The target is the phosphate-specific transport system accessory protein PhoU from Gammaproteobacteria.

Target sequence: MDRGTDTGIEENAVEDTSQPHPHIVRSFDEQIGNLRSLMLEMGGTVEAQVQDAVDALHNEDVDQARLVIVRDQVVNSQDVQLDEEIVNFIALRQSMGGDLRTVVSIAKAVTDLERIGDEAEKIARMTVQMYGEDSQPPKKRLLRHIRPMAKRASELLRNSLNSFARLDVEEAVLVSQGDEELDQDLQSALRELMTYIMEDPRIIGHAMKVVWVVKALERIGDHAKNISEYTIYLVKGKDVRHTSPDVMHDVLDAHD

Starting minibinder sequence: MKLIFSFDYLVALFYEAASFKRAGDDKKFEAALSLIEKILDVAMDKFDDDDDDFDDFFDDDGDFFFDDDDLDDFDDADFELADELYQMRKKKR

The two are predicted to dock like this:
């Protein structure tokens, strides 16, 4: 049959000769585990890109901002690698039910992570626009919302990735609530910027550049919320599909 | 249907929203903010993966077009407000 405890060996637990190959089952689980690991690695890269983009803006560091722009190629390479591995998984395997849901959720999370990488790049490009050669930097008062919003957006991204890694629905719900607060932060920033524009219309060019940054931060939060929703879908949809009415009621009560 | 969108149009929307706030018209102010956010989402989606378009937009070269797919998330109220703001700009000219 198989070598004892080796990963390629164990015949099924009941020693049933009619069972599918244990290696087919392990290869399936190993491929899904690999996809999850690559997605979470991409998440870490994107998280670092967001932090580096915000740091570059805060420090007025155009050189760091240009590095963030170049390093987006790493995120793009991770996106391409995952797309290829997902397509290969689907083409070589005919997943049923829960396994297919997991792969689809990973694919959707990868899309949202690539979009977060794009937002980090936009923030970095705006740093170059604000502080590059022949630029007149904006007054610091226009930037006051950026750091608090960036902290919240980064926390939402981190928590959404942790929630997905742990399949933690309670943490995923908290991400959704935090995204609502980030939307309110955006609204407050827009209202304050409009007040400054009414006081001095000559700052409109700088104010619009700040609007792009704070909107990019809010969009990062939106994508983090999407990732947390995939966690909820993955846990609740899987449980509900195999769950009796009594167990389903308990699951809903546990999420109170 | 295609809409030409520019940095100048976005600036004009900000001025009109601020004007509603100055006049105390909180309903139009909030509606204008919501419209601005939707327009920003569409514009920022169109800059994904196109570094040259982003830089051109802020360097005074940028116009871009919203088509029917870009406007999927606009409801009737959004279109009505956008038309109202356009008509208001025409009257001021």
């Amino acid at each position: 049959m198989d070598r004892g405890t080796d990963t390629g060996i164990e015949e099924n637990a009941v020693e049933d000769t009619s069972q599918p190959h244990p290696h087919i089952v392990r290869s399936f689980d190993e491929q899904i585990g690999n996809l999850r690991s690559l997605m979470l690695e991409m998440g870490g890269t994107v998280e670092a890109q967001v932090q580096d983009a915000v740091d570059a803006l805060h420090n007025e560091d155009v050189d760091q901002a240009r590095l963030v722009i170049v390093r987006d190629q790493v995120v793009n390479s991770q996106d391409v690698q995952l797309d290829e591995e997902i397509v290969n998984f689907i083409a070589l395997r005919q997943s049923m039910g829960g396994d297919l849901r997991t792969v689809v959720s990973i694919a959707k999370a990868v899309t949202d992570l690539e979009r977060i990488g794009d937002e980090a790049e936009k923030i970095a490009r705006m740093t170059v626009q604000m502080y590059g050669e022949d630029s007149q930097p904006p007054k610091k008062r226009l930037l006051r919302h950026i750091r608090p919003m960036a902290k919240r957006a980064s926390e939402l991204l981190r928590n959404s990735l942790n929630s997905f890694a742990r399949l933690d629905v309670e943490e995923a719900v908290l991400v959704s609530q935090g995204d609502e607060e980030l939307d309110q932060d955006l609204q407050s920033a827009l209202r304050e910027l409009m007040t400054y524009i009414m006081e001095d219309p000559r700052i409109i060019g700088h104010a619009m550049k700040v609007v792009w940054v704070v909107k990019a931060l809010e969009r990062i939060g939106d994508h983090a919320k999407n990732i947390s929703e995939y966690t909820i879908y993955l846990v609740k949809g899987k449980d509900v599909r195999h769950t009796s009415p009594d167990v389903m009621h308990d699951v809903l009560d546990a999420h109170d | 249907m295609k809409l030409i969108f520019s940095f100048d149009y976005l600036v004009a929307l900000f001025y009109e929203a601020a004007s509603f706030k100055r006049a105390g018209d909180d309903k139009k102010f909030e509606a204008a903010l919501s419209l601005i956010e939707k327009i920003l989402d569409v514009a920022m989606d169109k800059f994904d993966d196109d570094d040259d378009d982003f830089d051109d937009f802020f360097d005074d070269d940028g116009d871009f077009f919203f088509d029917d797919d870009d406007l999927d998330d606009f409801d009737d109220a959004d279109f009505e407000l956008a038309d109202e703001l356009y008509q208001m700009r025409k009257k001021k000219r």

All structures and effects described here come from computation, and none has been measured in an experiment.

The first step introduces p.Glu30His and p.Ile36Ala into the binder's second helix, and predicted binding is reduced. His30 does not keep the salt bridge that glutamate makes with target Arg191, and Ala36 loses the isoleucine's marginal contact with target Met194. Binder Ala17 and Leu33 also disengage from Met194, so looser packing may matter as much as the lost charge. The starting design remains the template, the best design so far on which each step builds.

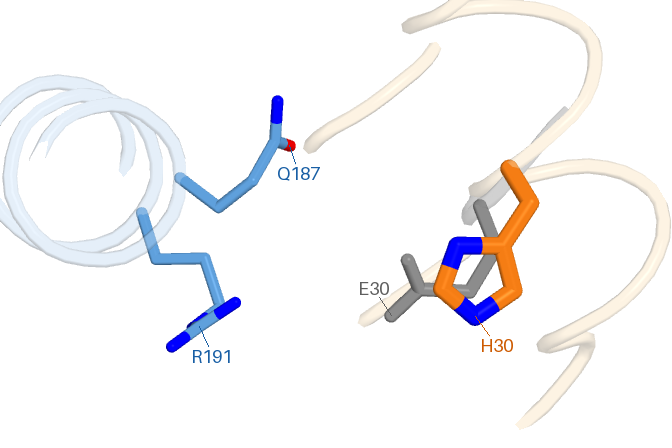
Binder replacement p.Glu30His beside target Gln187 and Arg191, with the old side chain in gray, the new one in orange and target residues in blue. Each close-up shows one of several predicted models, with close polar atoms joined by dashes; the description keeps to bonds found in a majority of the models.

With p.Lys21Ile and p.Phe47Met, computed binding goes up. Lys21, in the first helix, has no stable partner, whereas isoleucine rests against target Met194. Met47 takes over the phenylalanine's contact with target Trp212. The added nonpolar contact is a plausible source of the gain, although the replacements are not tested separately. Both enter the template.

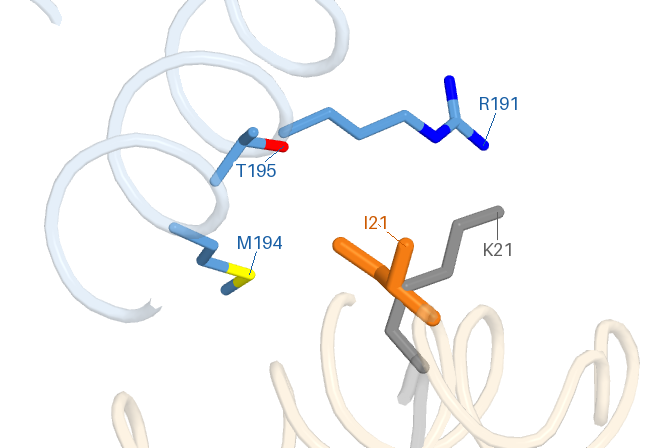
Binder replacement p.Lys21Ile with target Arg191, Met194 and Thr195.

The pair p.Met44Phe and p.Phe54Val is predicted to be neutral. Phe44 occupies the same site as methionine, among target Lys122, Trp212, Lys215, Ala216 and Arg219. In the third helix, Val54 keeps target Arg125 and Met126 as partners and exchanges Gln129 for Trp212. Both positions appear to accept other hydrophobic shapes, but the template stays as it is.

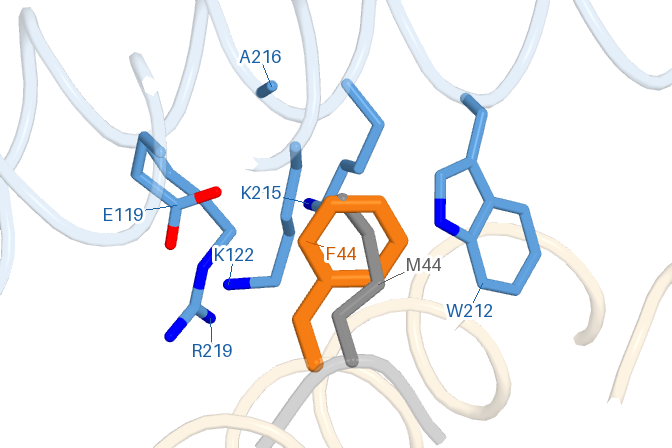
Binder replacement p.Met44Phe among target Glu119, Lys122, Trp212, Lys215, Ala216 and Arg219.

Introducing p.Asp45Thr and p.Phe57Gln is predicted to be severely damaging, and no reliable bound arrangement emerges. In the template, Asp45 pairs with target Arg219 and Phe57 lies against target Trp212. Threonine lacks the charge and glutamine the aromatic face, so either loss could be responsible. Neither is kept.

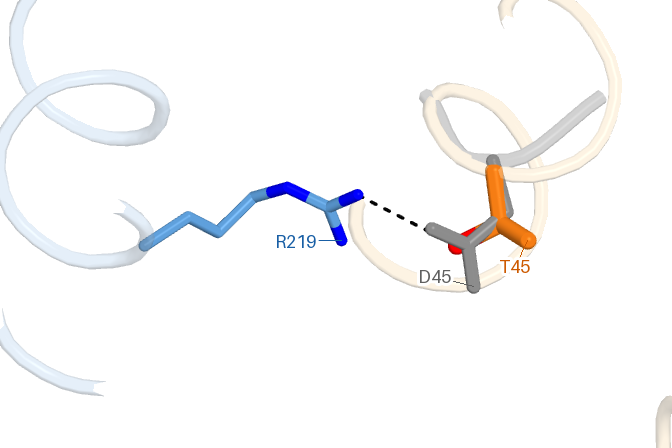
Binder replacement p.Asp45Thr near target Arg219.

When p.Met44Phe is combined with p.Phe54Ile, predicted binding is essentially unchanged. Phe44 again preserves the methionine's contacts, and Ile54, like valine, meets target Arg125, Met126 and Trp212. A branched aliphatic side chain seems adequate here without offering an advantage, and the template is retained.

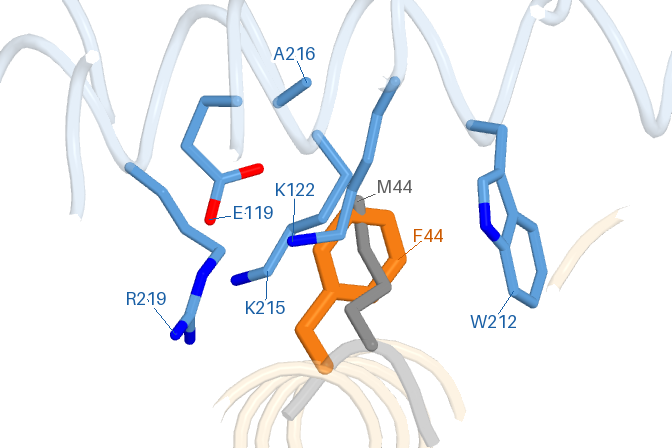
Binder replacement p.Met44Phe with target Glu119, Lys122, Trp212, Lys215, Ala216 and Arg219 around it.

The step comprising p.Glu30Tyr and p.Phe54Trp is predicted to be beneficial. Tyr30 gives up the salt bridge to target Arg191 and only grazes Gln187, which suggests that this bridge is dispensable. Trp54 keeps target Met126 and trades Arg125 and Gln129 for Lys122 and Trp212, while binder Phe58 gains target Met208. The broad indole may fill this region better, though a contribution from Tyr30 cannot be excluded. Both are carried forward.

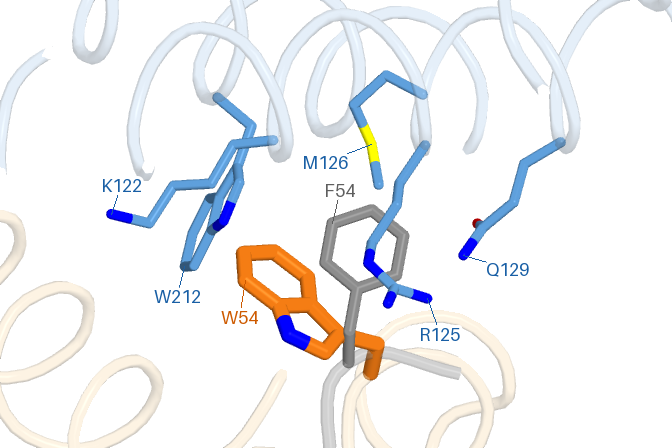
Binder replacement p.Phe54Trp with target Lys122, Arg125, Met126, Gln129 and Trp212.

Computed binding goes down sharply with p.Tyr15Lys and p.Phe29Glu. Tyr15 covers target Ile197 and Ile204, but lysine reaches only Ile204. Glu29 forms a salt bridge with target Arg191 while losing the phenylalanine's contact with Met194. The new ion pair apparently cannot offset the loss of aromatic cover over hydrophobic surface, and both replacements are dropped.

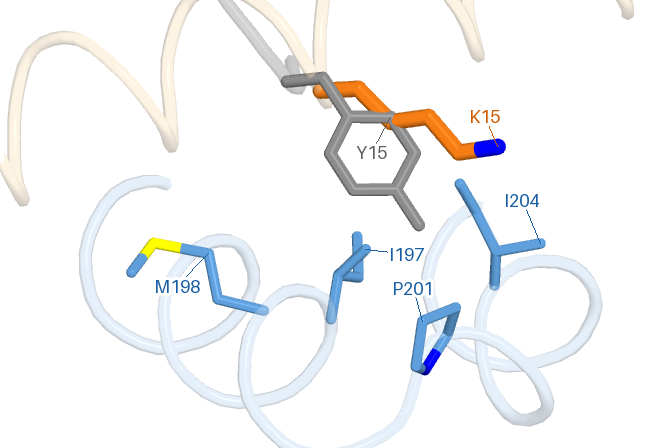
Binder replacement p.Tyr15Lys beside target Ile197, Met198, Pro201 and Ile204.

Pairing p.Phe29Glu with p.Met44Phe is predicted to be strongly deleterious. Glu29 again bridges to target Arg191 at the expense of nonpolar packing, while Phe44 holds all the methionine's partners. Since Phe44 is tolerated in earlier combinations, Glu29 is the likelier cause. The template keeps Phe29 and Met44.

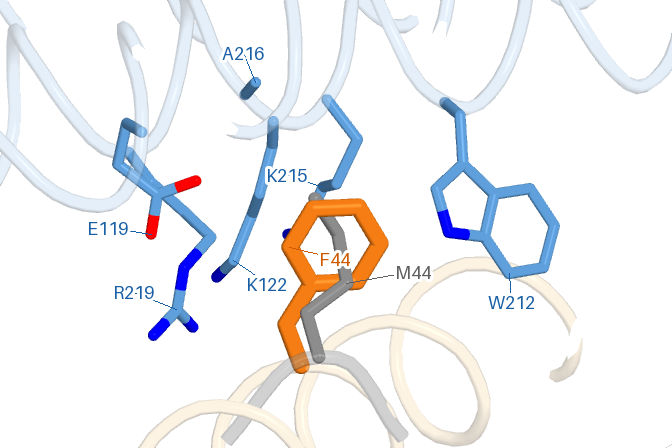
Binder replacement p.Met44Phe in the site formed by target Glu119, Lys122, Trp212, Lys215, Ala216 and Arg219.

Predicted binding is improved by p.Lys2Gly and p.Glu37Leu. Position 2 lies in a loop and has no lasting target contact in either form. Glu37 touches target Leu186 and hydrogen-bonds to Gln187, but also sits near the acidic Asp183 and Glu218. Leucine keeps the Leu186 contact without that charge, and relief of repulsion probably outweighs the lost hydrogen bond. The template acquires both replacements.

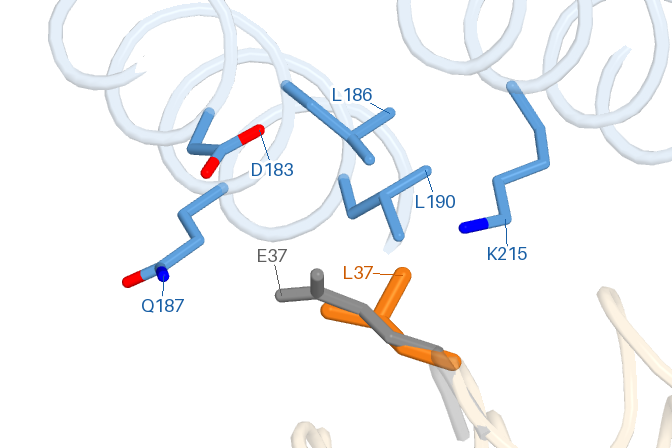
Binder replacement p.Glu37Leu with target Asp183, Leu186, Gln187, Leu190 and Lys215.

The replacements p.Leu10Gly and p.Phe57Met lower computed binding greatly. Glycine abolishes the packing of Leu10 against target Met208 and may also destabilize the first helix. Met57 still touches target Trp212, although binder Phe5 and Leu40 no longer do. The glycine is the more obvious liability, but its effect is not isolated, and neither replacement is retained.

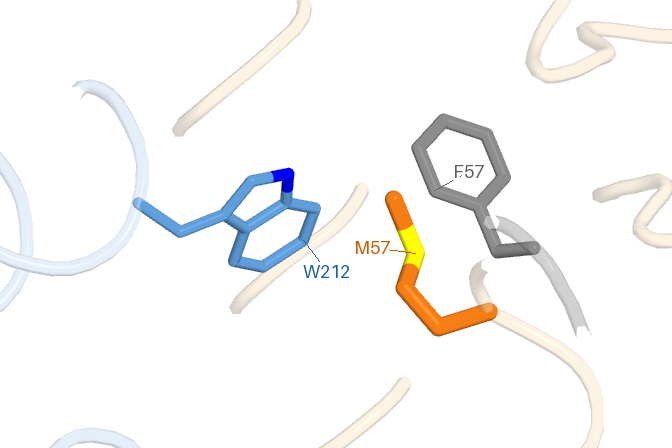
Binder replacement p.Phe57Met next to target Trp212.

A step with p.Phe7Tyr and p.Lys91Ala is predicted to be damaging. Phe7 contacts target Ile204 and Met208, whereas tyrosine keeps only Met208. Position 91, in the fourth helix, engages the target in neither form, so the likelier explanation is that a hydroxyl suits this nonpolar patch poorly. The template is unaltered.

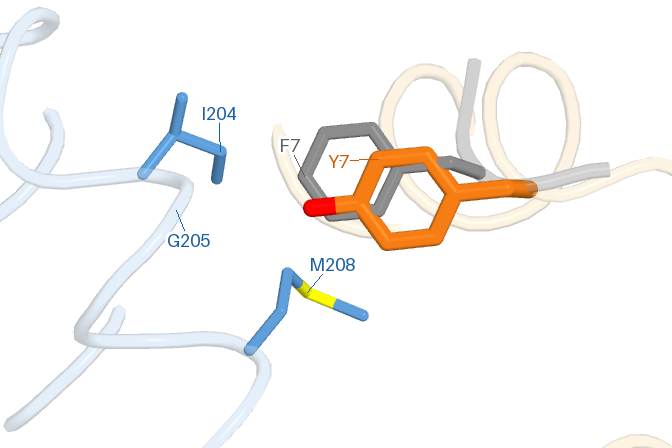
Binder replacement p.Phe7Tyr beside target Ile204, Gly205 and Met208.

Combining p.Phe7Tyr with p.Tyr15Lys reduces predicted binding steeply. Tyr7 again loses target Ile204, and Lys15 now holds neither Ile197 nor Ile204. The drop exceeds that of the preceding step, consistent with a need for the ring at binder position 15. This pair is also discarded.

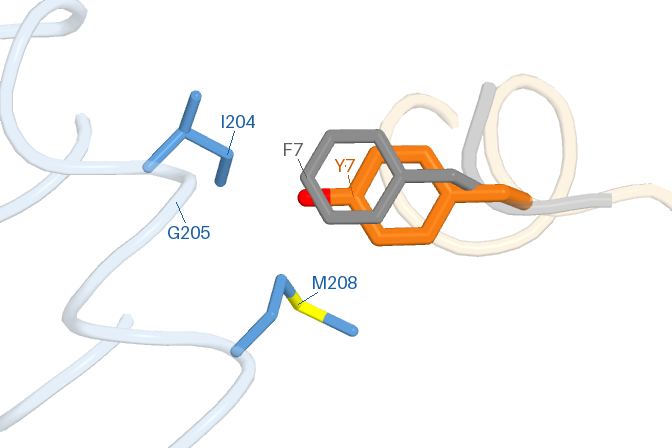
Binder replacement p.Phe7Tyr with target Ile204, Gly205 and Met208.

For p.Ala17Gly and p.Asp48Glu, the predicted effect is highly deleterious. Gly17 lacks the methyl group that touches target Met194, and it favors a helix less than alanine does. Asp48 forms salt bridges with target Lys122 and Arg219, and the longer glutamate loses them while remaining near the acidic Asp118. Conserving charge seems insufficient when the reach changes, though the glycine may share responsibility. The template keeps both original residues.

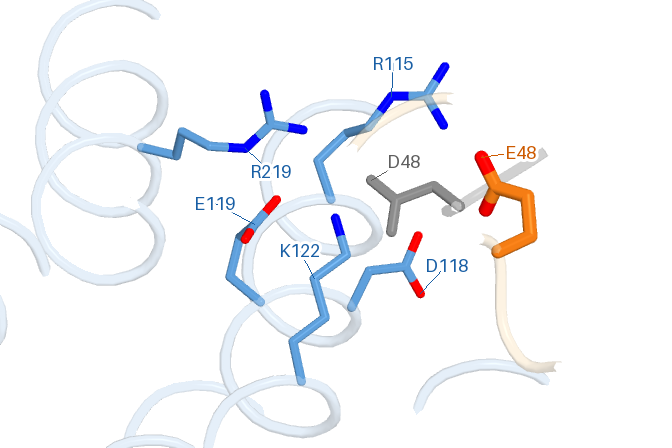
Binder replacement p.Asp48Glu among target Arg115, Asp118, Glu119, Lys122 and Arg219.

With p.Ile21Trp and p.Met44Asp, computed binding falls drastically and the complex cannot be modelled with confidence. In the template, Ile21 fits against target Arg191, Met194 and Thr195, where tryptophan may be too bulky. Aspartate at 44 would put a short, charged group where methionine packs against target Trp212, Ala216 and the surrounding basic side chains. Either could disrupt the interface, and neither is adopted.

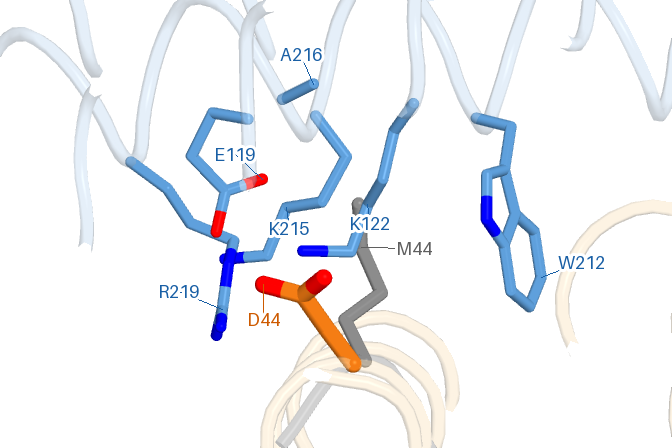
Binder replacement p.Met44Asp, laid onto the template's pose, with target Glu119, Lys122, Trp212, Lys215, Ala216 and Arg219.

The combination of p.Tyr15Leu and p.Leu37Arg is predicted to be very damaging, again leaving no dependable pose. Leucine may be too small to cover target Ile197 and Ile204 as Tyr15 does. Arginine would bring a long, charged side chain to the spot where Leu37 meets target Leu186, and nearby acidic residues do not appear to rescue the variant. The template stands.

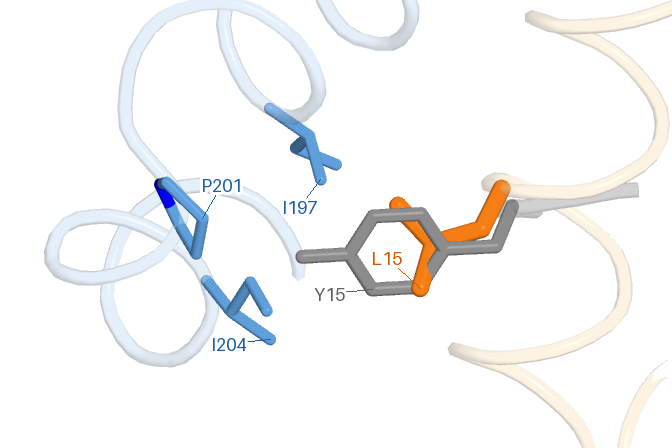
Binder replacement p.Tyr15Leu, laid onto the template's pose, with target Ile197, Pro201 and Ile204.

Predicted binding is reduced after p.Ala43Met and p.Met47Phe. Despite its length, Met43 only brushes target Trp212, as alanine does. Restoring phenylalanine at 47 keeps Trp212 but forfeits target Lys122. This agrees with the earlier gain on introducing Met47 and hints that a flexible side chain fits better, although neither step isolates it. Ala43 and Met47 remain.

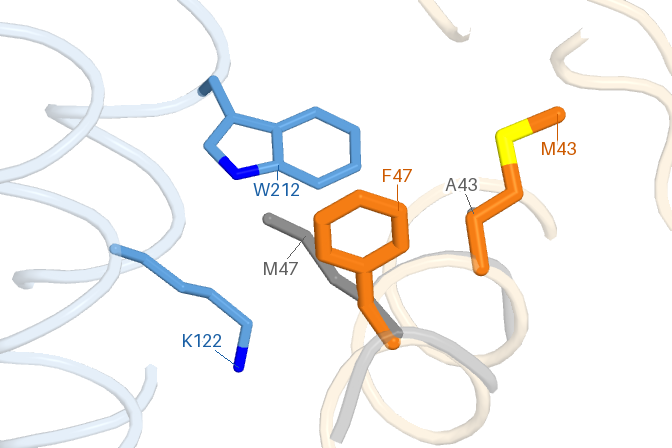
Binder replacements p.Met47Phe and p.Ala43Met with target Lys122 and Trp212.

Computed binding goes down with p.Ser19Lys and p.Arg22Ile. Position 19 stays at the fringe of target Met198, and Ile22 lies against that methionine much as arginine does. Binder Met47 loses target Lys122, but the contacts offer no clear explanation for the decline. These replacements are not taken up.

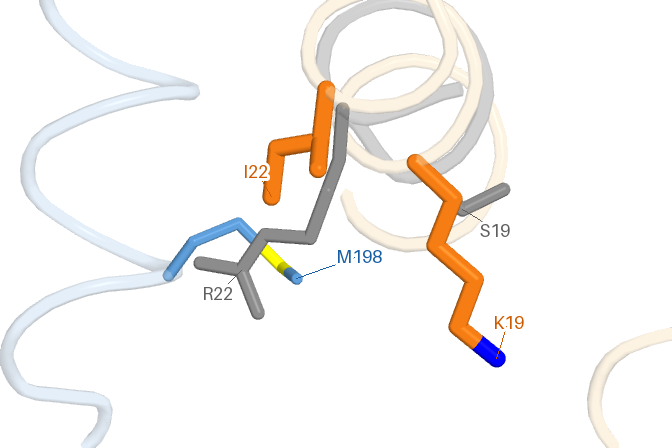
Binder replacements p.Arg22Ile and p.Ser19Lys beside target Met198.

The best design overall carries p.Lys2Gly, p.Lys21Ile, p.Glu30Tyr, p.Glu37Leu, p.Phe47Met and p.Phe54Trp. Its interface is modelled with confidence, and its predicted binding is greatly improved over the start.

Final sequence: MGLIFSFDYLVALFYEAASFIRAGDDKKFYAALSLILKILDVAMDKMDDDDDDWDDFFDDDGDFFFDDDDLDDFDDADFELADELYQMRKKKR

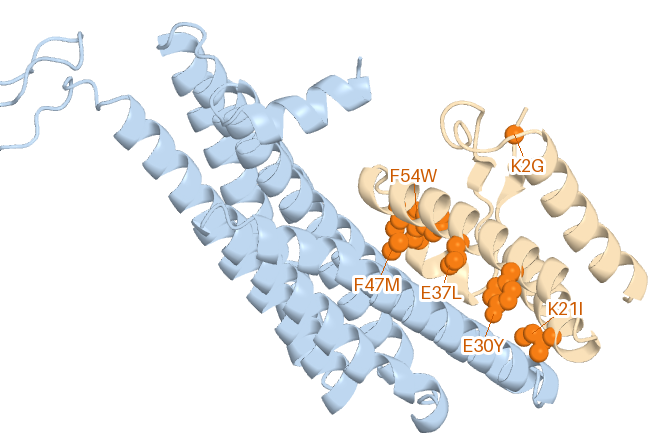
The whole final complex, with the target in pale blue, the binder in pale orange and the side chains that differ from the start as orange spheres.

The predictions favor a binder that covers the nonpolar surface of the PhoU helices. Binder Phe7, Leu10, Phe14 and Tyr15 lie over target Leu190, Ile197, Ile204 and Met208, while Ala17, Ile21 and Phe29 gather around target Met194. Target Trp212 is best served by hydrophobic side chains at binder positions 44, 47, 54 and 57. Methionine or phenylalanine is tolerated at 44, and the favored combination has methionine at 47, tryptophan at 54 and phenylalanine at 57. Position 37 appears to prefer an uncharged leucine against target Leu186.

Negative charge is favored where binder Asp41, Asp45, Asp48 and Asp49 meet the basic cluster of target Arg115, Lys122, Lys215 and Arg219. With the caveat that every replacement is assessed in a pair, the predictions argue against charged residues at binder positions 15, 29, 37 and 44, glycine at 10 or 17, a hydroxyl at 7 and a longer acid at 48. They also disfavor giving up hydrophobic packing to gain a salt bridge with target Arg191.